Researcher: This site on a Trm112 family protein from Ectothiorhodospiraceae mixes exposed hydrocarbon with acidic and basic side chains. How can a 94-residue minibinder cover the greasy parts without stranding charges away from water?

Target sequence: MDVDPKLLEILVCPLTTVSVRALDEARLLRLNRAIARRELRYHDGSVVEVPLDEALTTTDGRIVYRIDDGIPIMLIERAIPTEYMDNWW

Starting binder: SIKKEILKLKLEIAEILKEDDDSPETLKKIREIKEKIFELRKKIDPSESYASFIINYALEAIKINKESLIKIFEELAKDYPEIVKEPLNVLKSQ

A model of the two together, with the target as the first chain:
């Protein structure tokens, strides 16, 4: 991820205002399996079709934002709710 | 283009992930594809991508809290003054 750690400390989720942190690799793999099965949707209702390189998550684990090419996509309509993931947080 | 090739590789990972296979061989295939993506990503100029991120985040965050956004841009200005100078001036002039 190309985001400066100092910036990461002050970033907040634009949907919920909760702080964000890097998503761990084990959860990222689980998320990407759900994506491959077309089981995840963005906040705008569209299906997530492309696996995530890396991700940010809110510190409560409820929202994920994809990181592509080292850059977070922190748009409200592209927020990925995690409510359907079993034993997620 | 480099970004097209990266997308192609990401979709290869998606095909592998459709099957619930956590074998060491499968995880190694995924890792090798991720390494190819990482090498291709090095060829992309990160300063343009970082600028796009800052602008897009600013547009979303201004809907929530202008003061928090100014704090973020002031912190960024320490390391990336050329990128944030104009957005910060606009925010403060409101």
């Amino acid at each position: 991820m190309d985001v400066d750690p100092k910036l990461l400390e002050i970033l907040v989720c634009p949907l919920t205002t909760v702080s964000v942190r890097a998503l761990d690799e084990a959860r990222l793999l689980r998320l990407n399996r759900a994506i491959a099965r077309r089981e995840l949707r963005y906040h705008d209702g569209s299906v997530v079709e492309v696996p995530l390189d890396e991700a940010l998550t809110t510190t409560d684990g409820r929202i994920v934002y994809r990181i592509d090419d080292g850059i977070p996509i922190m748009l409200i309509e592209r927020a990925i709710p995690t409510e359907y993931m079993d034993n997620w947080w | 283009s480099i970004k097209k090739e990266i997308l192609k590789l990401k979709l290869e990972i998606a095909e592998i992930l459709k099957e619930d296979d956590d074998s060491p061989e499968t995880l190694k295939k995924i890792r090798e594809i991720k390494e190819k993506i990482f090498e291709l990503r090095k060829k992309i100029d990160p300063s343009e991508s970082y600028a796009s991120f800052i602008i897009n985040y600013a547009l979303e965050a201004i809907k929530i809290n202008k003061e928090s956004l100014i704090k973020i841009f002031e912190e960024l200005a320490k390391d990336y003054p050329e990128i944030v100078k104009e957005p910060l001036n606009v925010l403060k002039s409101q």

Modeller: All structures and binding effects here are predictions, not experimental findings. Each step is compared with the template, the best design so far.

Researcher: Would swapping binder Lys10 to Phe, Leu17 to Glu and Tyr50 to Ile compromise its hold?

Modeller: Yes, the predicted hold weakens. In the template, first-helix Lys10 pairs with target Asp53 and Asp68, Leu17 rests against target Asn32 and Arg33, and third-helix Tyr50 covers target Ile71. The variant has no reliable placement, so the cause is unclear.

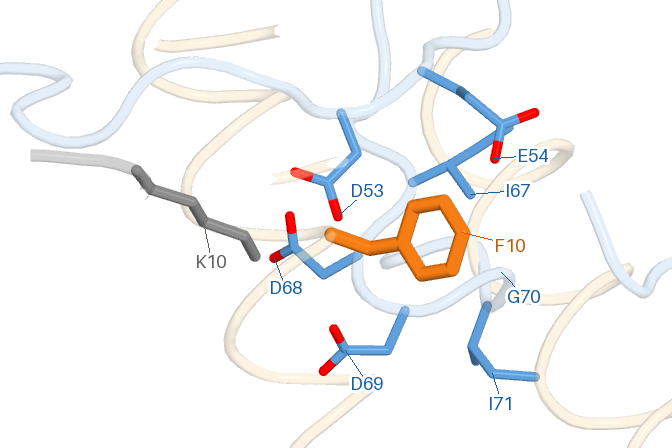
Binder Lys10 to Phe overlaid on the template's pose near target Asp53 and Asp68, with the old side chain gray, the new orange and target residues blue. These views use one predicted model apiece and draw its polar contacts as dashes; some don't hold up in repeat predictions, and the text doesn't count them.

Researcher: Is complex formation favoured by Leu7 to Asp with Glu60 to Ala?

Modeller: Disfavoured, the model predicts. Binder Leu7 lies against target Val50, while Glu60 touches target Leu75 and hydrogen-bonds to the backbone of target Ile76. The new pose is uncertain, but putting charge against hydrocarbon or removing that bond could each cost.

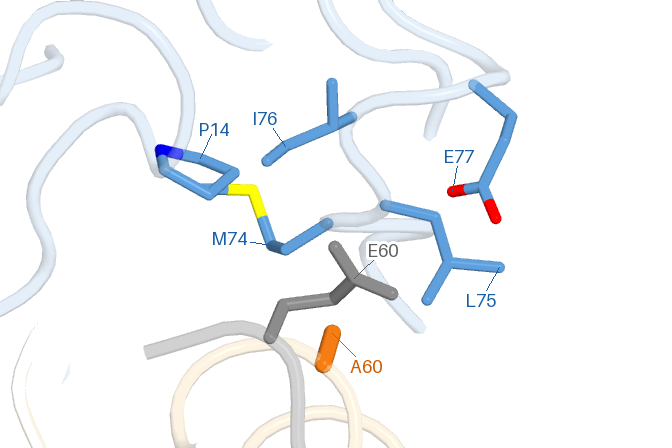
Binder Glu60 to Ala near target Leu75 and Ile76.

Researcher: Would Phe38 to Tyr change binding?

Modeller: Essentially no change is predicted, so Phe38 stays. Neither ring makes lasting target contact from this second-helix position, which may be why the added hydroxyl matters little.

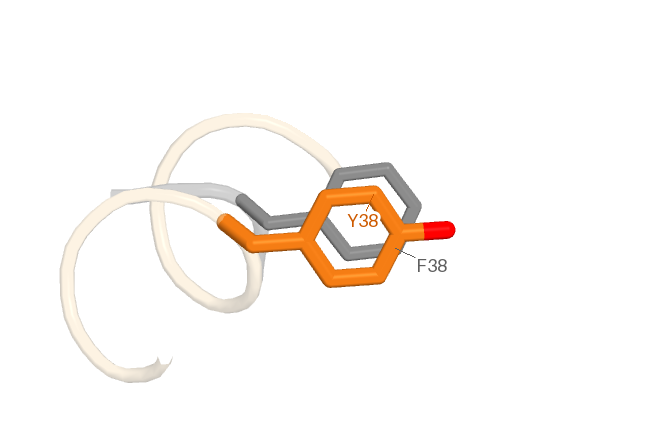
Binder Phe38 to Tyr, with no target residue close enough to draw.

Researcher: Which binds more tightly, the template or a variant with Ala14 to Tyr and Arg41 to Ile?

Modeller: The template, by prediction. Its small Ala14 sits against target Pro51, and its second-helix Arg41 forms a salt bridge with target Glu54. The variant's position is unresolved; crowding or lost charge pairing might be responsible.

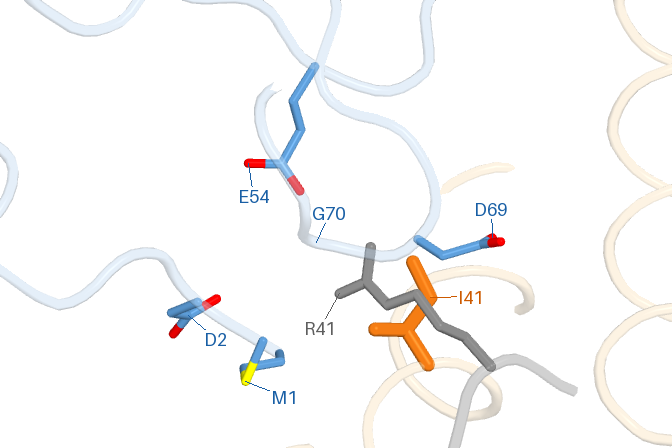
Binder Arg41 to Ile near target Glu54 and Asp69.

Researcher: Would Leu59 to Arg loosen the hold?

Modeller: Unlikely; it would probably tighten, and Arg59 enters the template. Neither side chain steadily touches the target from the third helix, and binder Asp20 loses its salt bridge to target Arg37. The contacts don't explain the gain.

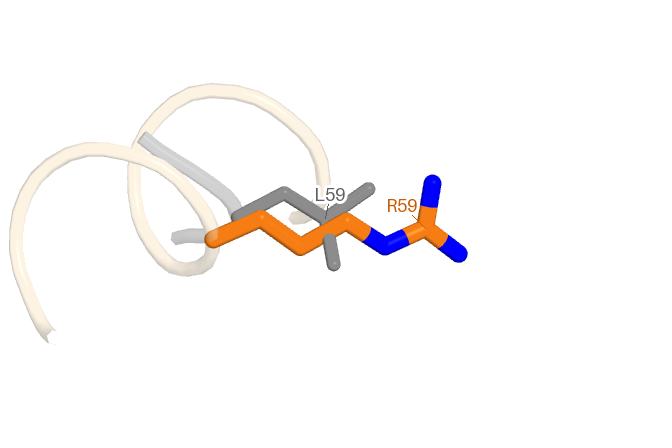
Binder Leu59 to Arg, with no target residue within drawing range.

Researcher: Do Lys10 to Leu and Asp22 to Val together favour the complex?

Modeller: They strongly disfavour it in the prediction, leaving no dependable pose. Both remove charges that formed salt bridges: Lys10 with target Asp53 and Asp68, and loop residue Asp22 with target Arg33.

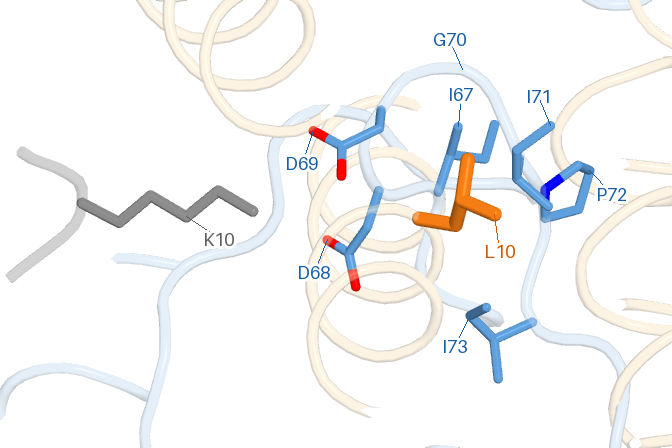
Binder Lys10 to Leu overlaid on the template's pose near target Asp68 and Asp69.

Researcher: Would Lys10 to Leu alone bind any differently from the template?

Modeller: Yes, far more weakly, the model suggests, again without a trustworthy placement. In this background, leucine apparently cannot make up for the lysine's pairing with the target's aspartates.

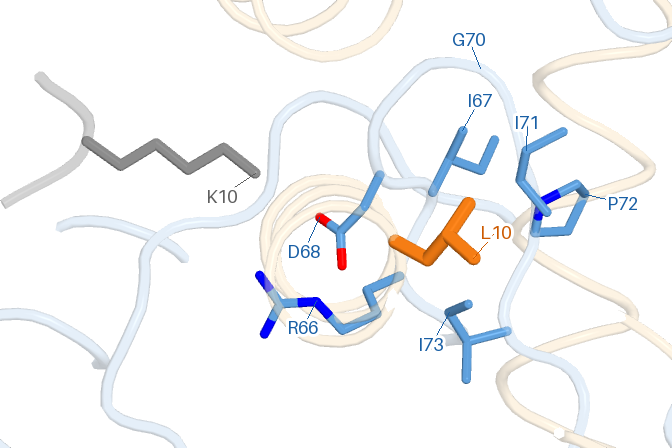
Binder Lys10 to Leu superimposed on the template's pose near target Arg66 and Asp68.

Researcher: Compare Leu17 to Phe with the template: which binds more tightly?

Modeller: The template, by a wide predicted margin. Binder Leu17 nestles against target Asn32 and Arg33, with a backbone hydrogen bond to the latter. A rigid ring may fit that helix face poorly, though the variant's pose is too uncertain to tell.

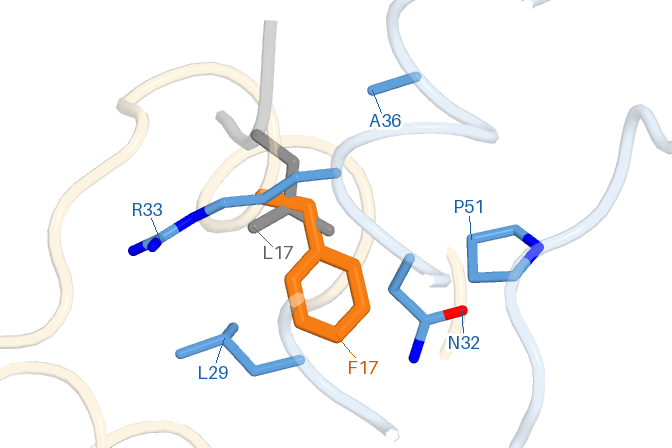
Binder Leu17 to Phe near target Leu29, Asn32 and Arg33.

Researcher: Would Lys10 to Leu with Ser52 to Ile compromise the hold?

Modeller: Unlikely; the predicted hold tightens, and both join the template. Leu10 gives up the salt bridges but lies against target Val50, Pro51 and Asp53. Third-helix Ile52 reaches target Ile71, where serine had no lasting contact. Binder Lys3 also meets target Asp69, Leu17 reaches target Leu29, and Asp20 regains target Arg37. Since Leu10 alone fared badly, Ile52 makes the difference, perhaps by anchoring a pose that suits leucine.

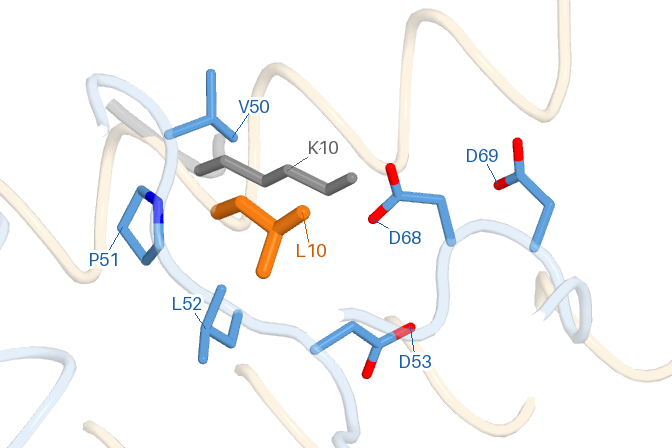
Binder Lys10 to Leu near target Val50, Pro51 and Asp53.

Researcher: Is the complex favoured by Asp22 to Val, Ile55 to Ser and Ala58 to Lys?

Modeller: Strongly favoured in the prediction, so all are carried forward. Val22 rests against target Arg33 instead of pairing with its charge. Third-helix positions 55 and 58 have no steady target contact before or after. Binder Lys3 gains a salt bridge to target Asp69, and Tyr50 and Phe53 take over from Ile52 on target Ile71, while Arg59 loses a pairing it had acquired with target Glu77. No single swap can be credited.

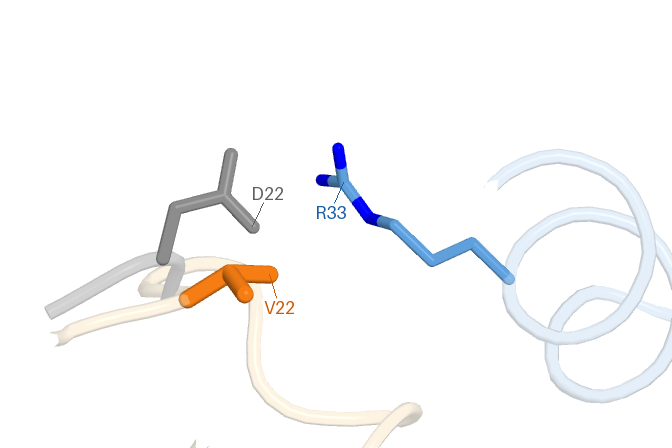
Binder Asp22 to Val beside target Arg33.

Researcher: Would Glu60 to Ile, Lys63 to Met and Ile72 to Val alter binding?

Modeller: Yes, predicted binding is far weaker, with no clear docking. Binder Glu60 and loop residue Lys63 hydrogen-bond to the target backbone at Ile76 and Leu15 respectively, which these nonpolar side chains could not do. Shortening fourth-helix Ile72 might also thin its contact with target Ile10 and Leu11.

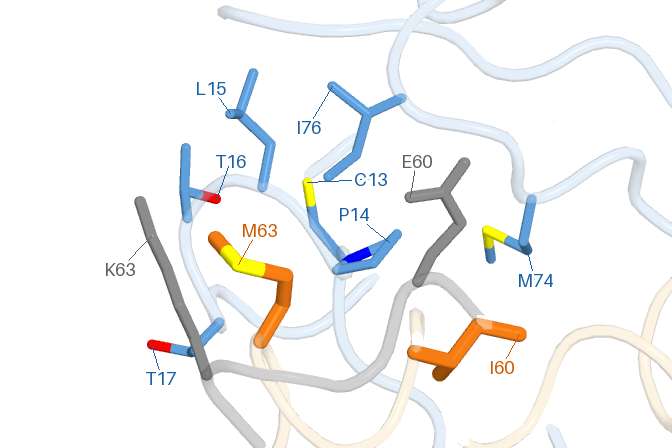
Binder Glu60 to Ile and Lys63 to Met overlaid on the template's pose near target Pro14, Leu15 and Ile76.

Researcher: Which holds more tightly, the template or Tyr50 to His, Phe53 to Ile and Lys63 to Glu?

Modeller: The template is expected to, by far. Its Tyr50 covers target Leu7 and Ile71, and its Phe53 covers target Leu11, Ile71 and Pro72. Smaller residues may underfill that greasy patch, but Lys63's hydrogen bond is also at stake, and the variant's pose is unreliable.

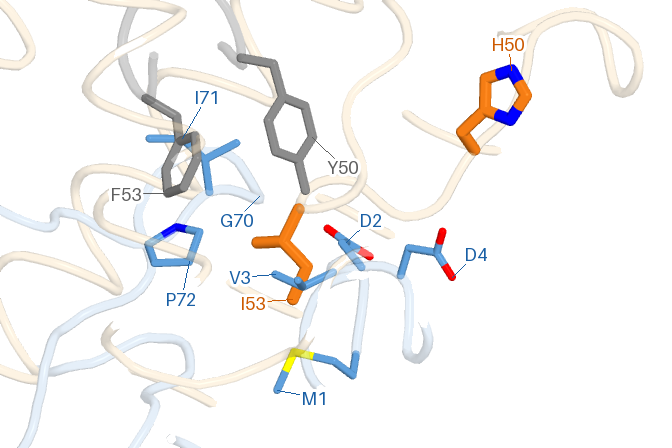
Binder Phe53 to Ile and Tyr50 to His overlaid on the template's pose near target Ile71 and Pro72.

Researcher: Would reverting Leu10 to Lys compromise the hold?

Modeller: Yes, severely in the model. Lysine recovers its salt bridges to target Asp53 and Asp68, but sits near the like charge of target Arg66 and no longer touches target Pro51. Binder Lys3 loses target Asp69, and Leu17 loses target Leu29. The first helix seems to seat better with leucine now, so this position's preference depends on the surrounding sequence.

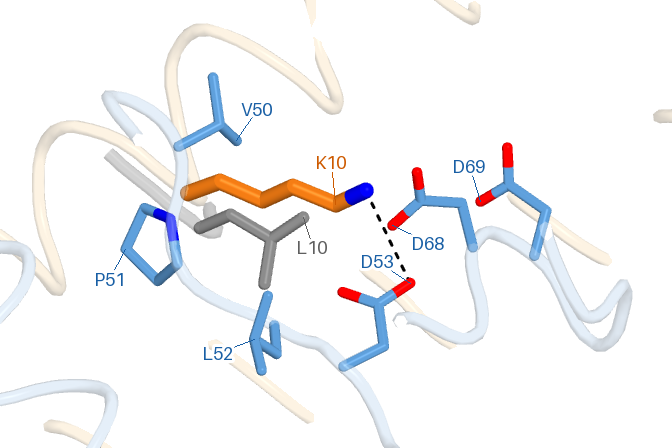
Binder Leu10 to Lys near target Pro51, Asp53 and Asp68.

Researcher: Do Leu7 to Phe, Ala14 to Gln and Ser49 to Pro favour complex formation?

Modeller: They are predicted to disfavour it heavily, and no convincing pose emerges. The larger residues might crowd target Val50 and Pro51. Binder Ser49, in the third helix, touches target Ile71 and hydrogen-bonds to the backbone of target Asp69; proline has no donor to offer.

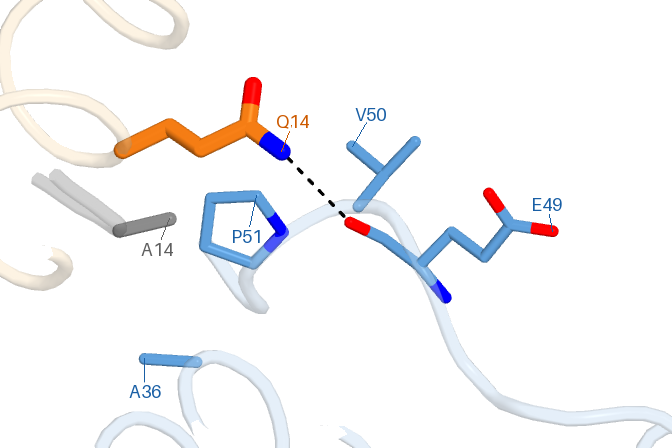
Binder Ala14 to Gln near target Val50 and Pro51.

Researcher: Would Glu60 to Asp bind any differently?

Modeller: Yes, much more weakly by prediction. Aspartate keeps the hydrogen bond to target Ile76 and still touches target Leu75, but loses snug contact with target Pro14 and Ile76, and its charge lies near target Glu77. Binder Arg59 pairs with that glutamate, but the Lys3 salt bridge and Tyr50's contact with target Ile71 disappear. Glutamate's extra methylene seems to supply useful reach.

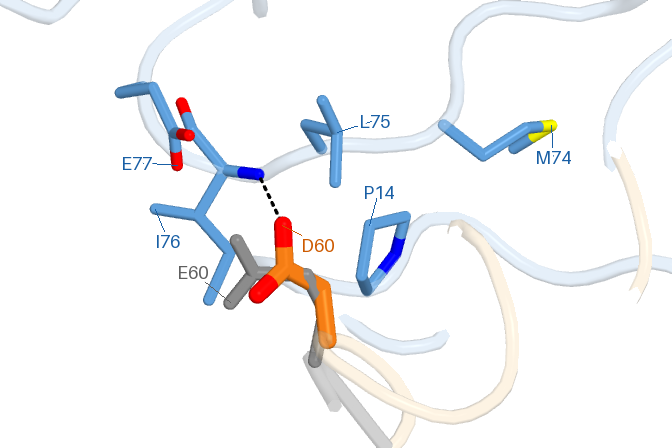
Binder Glu60 to Asp near target Pro14, Ile76 and Glu77.

Researcher: Compare Arg41 to Leu with the template: which is tighter?

Modeller: The template, with a large predicted advantage. Binder Arg41 now forms salt bridges with target Asp2, Asp53 and Glu54. The variant cannot be placed reliably, but leucine would presumably leave this acidic cluster without its counter-charge, as isoleucine would have earlier.

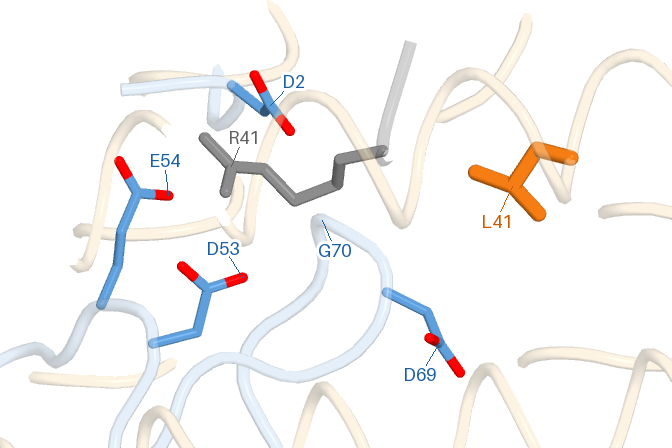
Binder Arg41 to Leu overlaid on the template's pose near target Asp2, Asp53 and Glu54.

Researcher: Would Leu11 to Met, Ala14 to Phe and Leu17 to Trp loosen the hold?

Modeller: Yes, probably greatly, leaving the pose undefined. Binder Leu11 only grazes target Glu49 and Pro51, whereas Ala14 sits against Pro51 and Leu17 against target Leu29, Asn32 and Arg33. Large rings could push the first helix away, consistent with earlier enlargements there, though no swap is isolated.

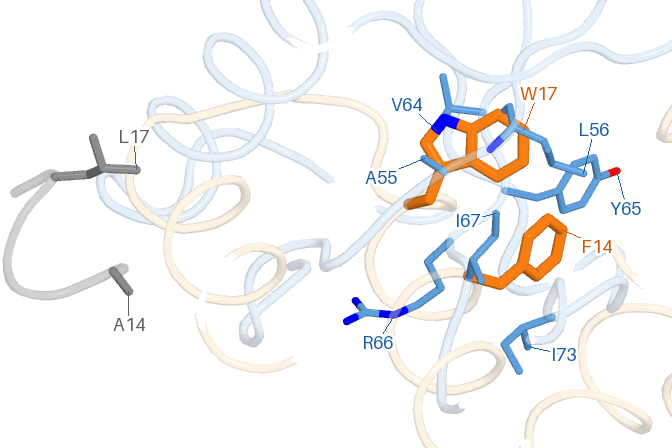
Binder Leu17 to Trp and Ala14 to Phe overlaid on the template's pose near target Tyr65, Arg66 and Ile67.

Researcher: Is the complex favoured by Lys63 to Glu alone?

Modeller: Strongly disfavoured, the model predicts, with no settled placement. Lysine can donate a hydrogen bond to the backbone of target Leu15. A carboxylate cannot, and may repel the carbonyl oxygen instead.

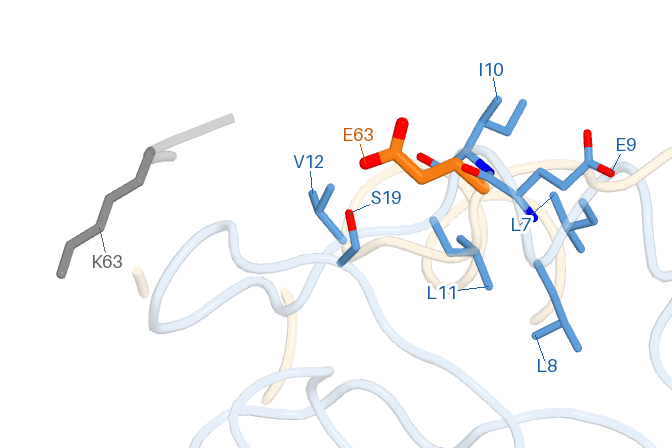
Binder Lys63 to Glu overlaid on the template's pose near target Leu11 and Val12.

Researcher: Which design is best overall?

Modeller: The template carrying Lys10 to Leu, Asp22 to Val, Ser52 to Ile, Ile55 to Ser, Ala58 to Lys and Leu59 to Arg. It is predicted to bind far better than the start, with a confidently modelled interface.

Final binder: SIKKEILKLLLEIAEILKEDDVSPETLKKIREIKEKIFELRKKIDPSESYAIFISNYKREAIKINKESLIKIFEELAKDYPEIVKEPLNVLKSQ

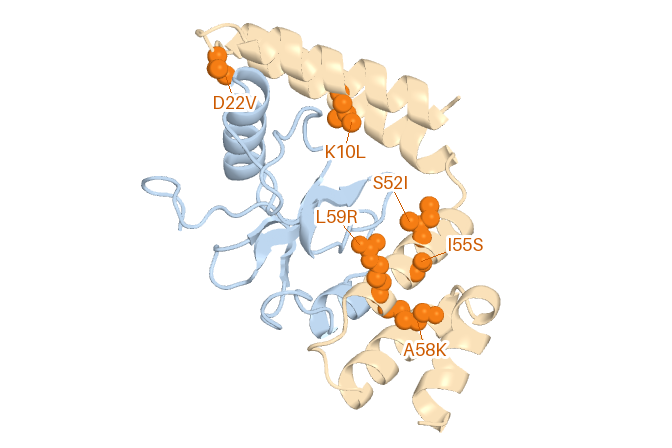
The final complex, with the target pale blue, the binder pale orange and side chains that differ from the start as orange spheres.

Researcher: What does this target want from a binder?

Modeller: The predictions favour modest nonpolar side chains along the first helix: Leu7, Leu10, Ala14 and Leu17, facing target Val50, Pro51 and the helix bearing Arg33. Leu10 is favoured only in designs that also have Ile52. Binder Tyr50, Phe53, Tyr57 and Ile72 cover the greasy surface around target Leu7, Leu11 and Ile71, though none was varied alone.

They also favour well-placed polar groups: positive Arg41 at the acidic cluster, full-length Glu60 at target Ile76, and a donor such as Lys63 at the backbone of target Leu15. They argue against bulky residues at binder positions 14 and 17, a nonpolar 41, a shortened 60 and an acidic 63, and against assuming that a salt bridge always beats a close nonpolar fit.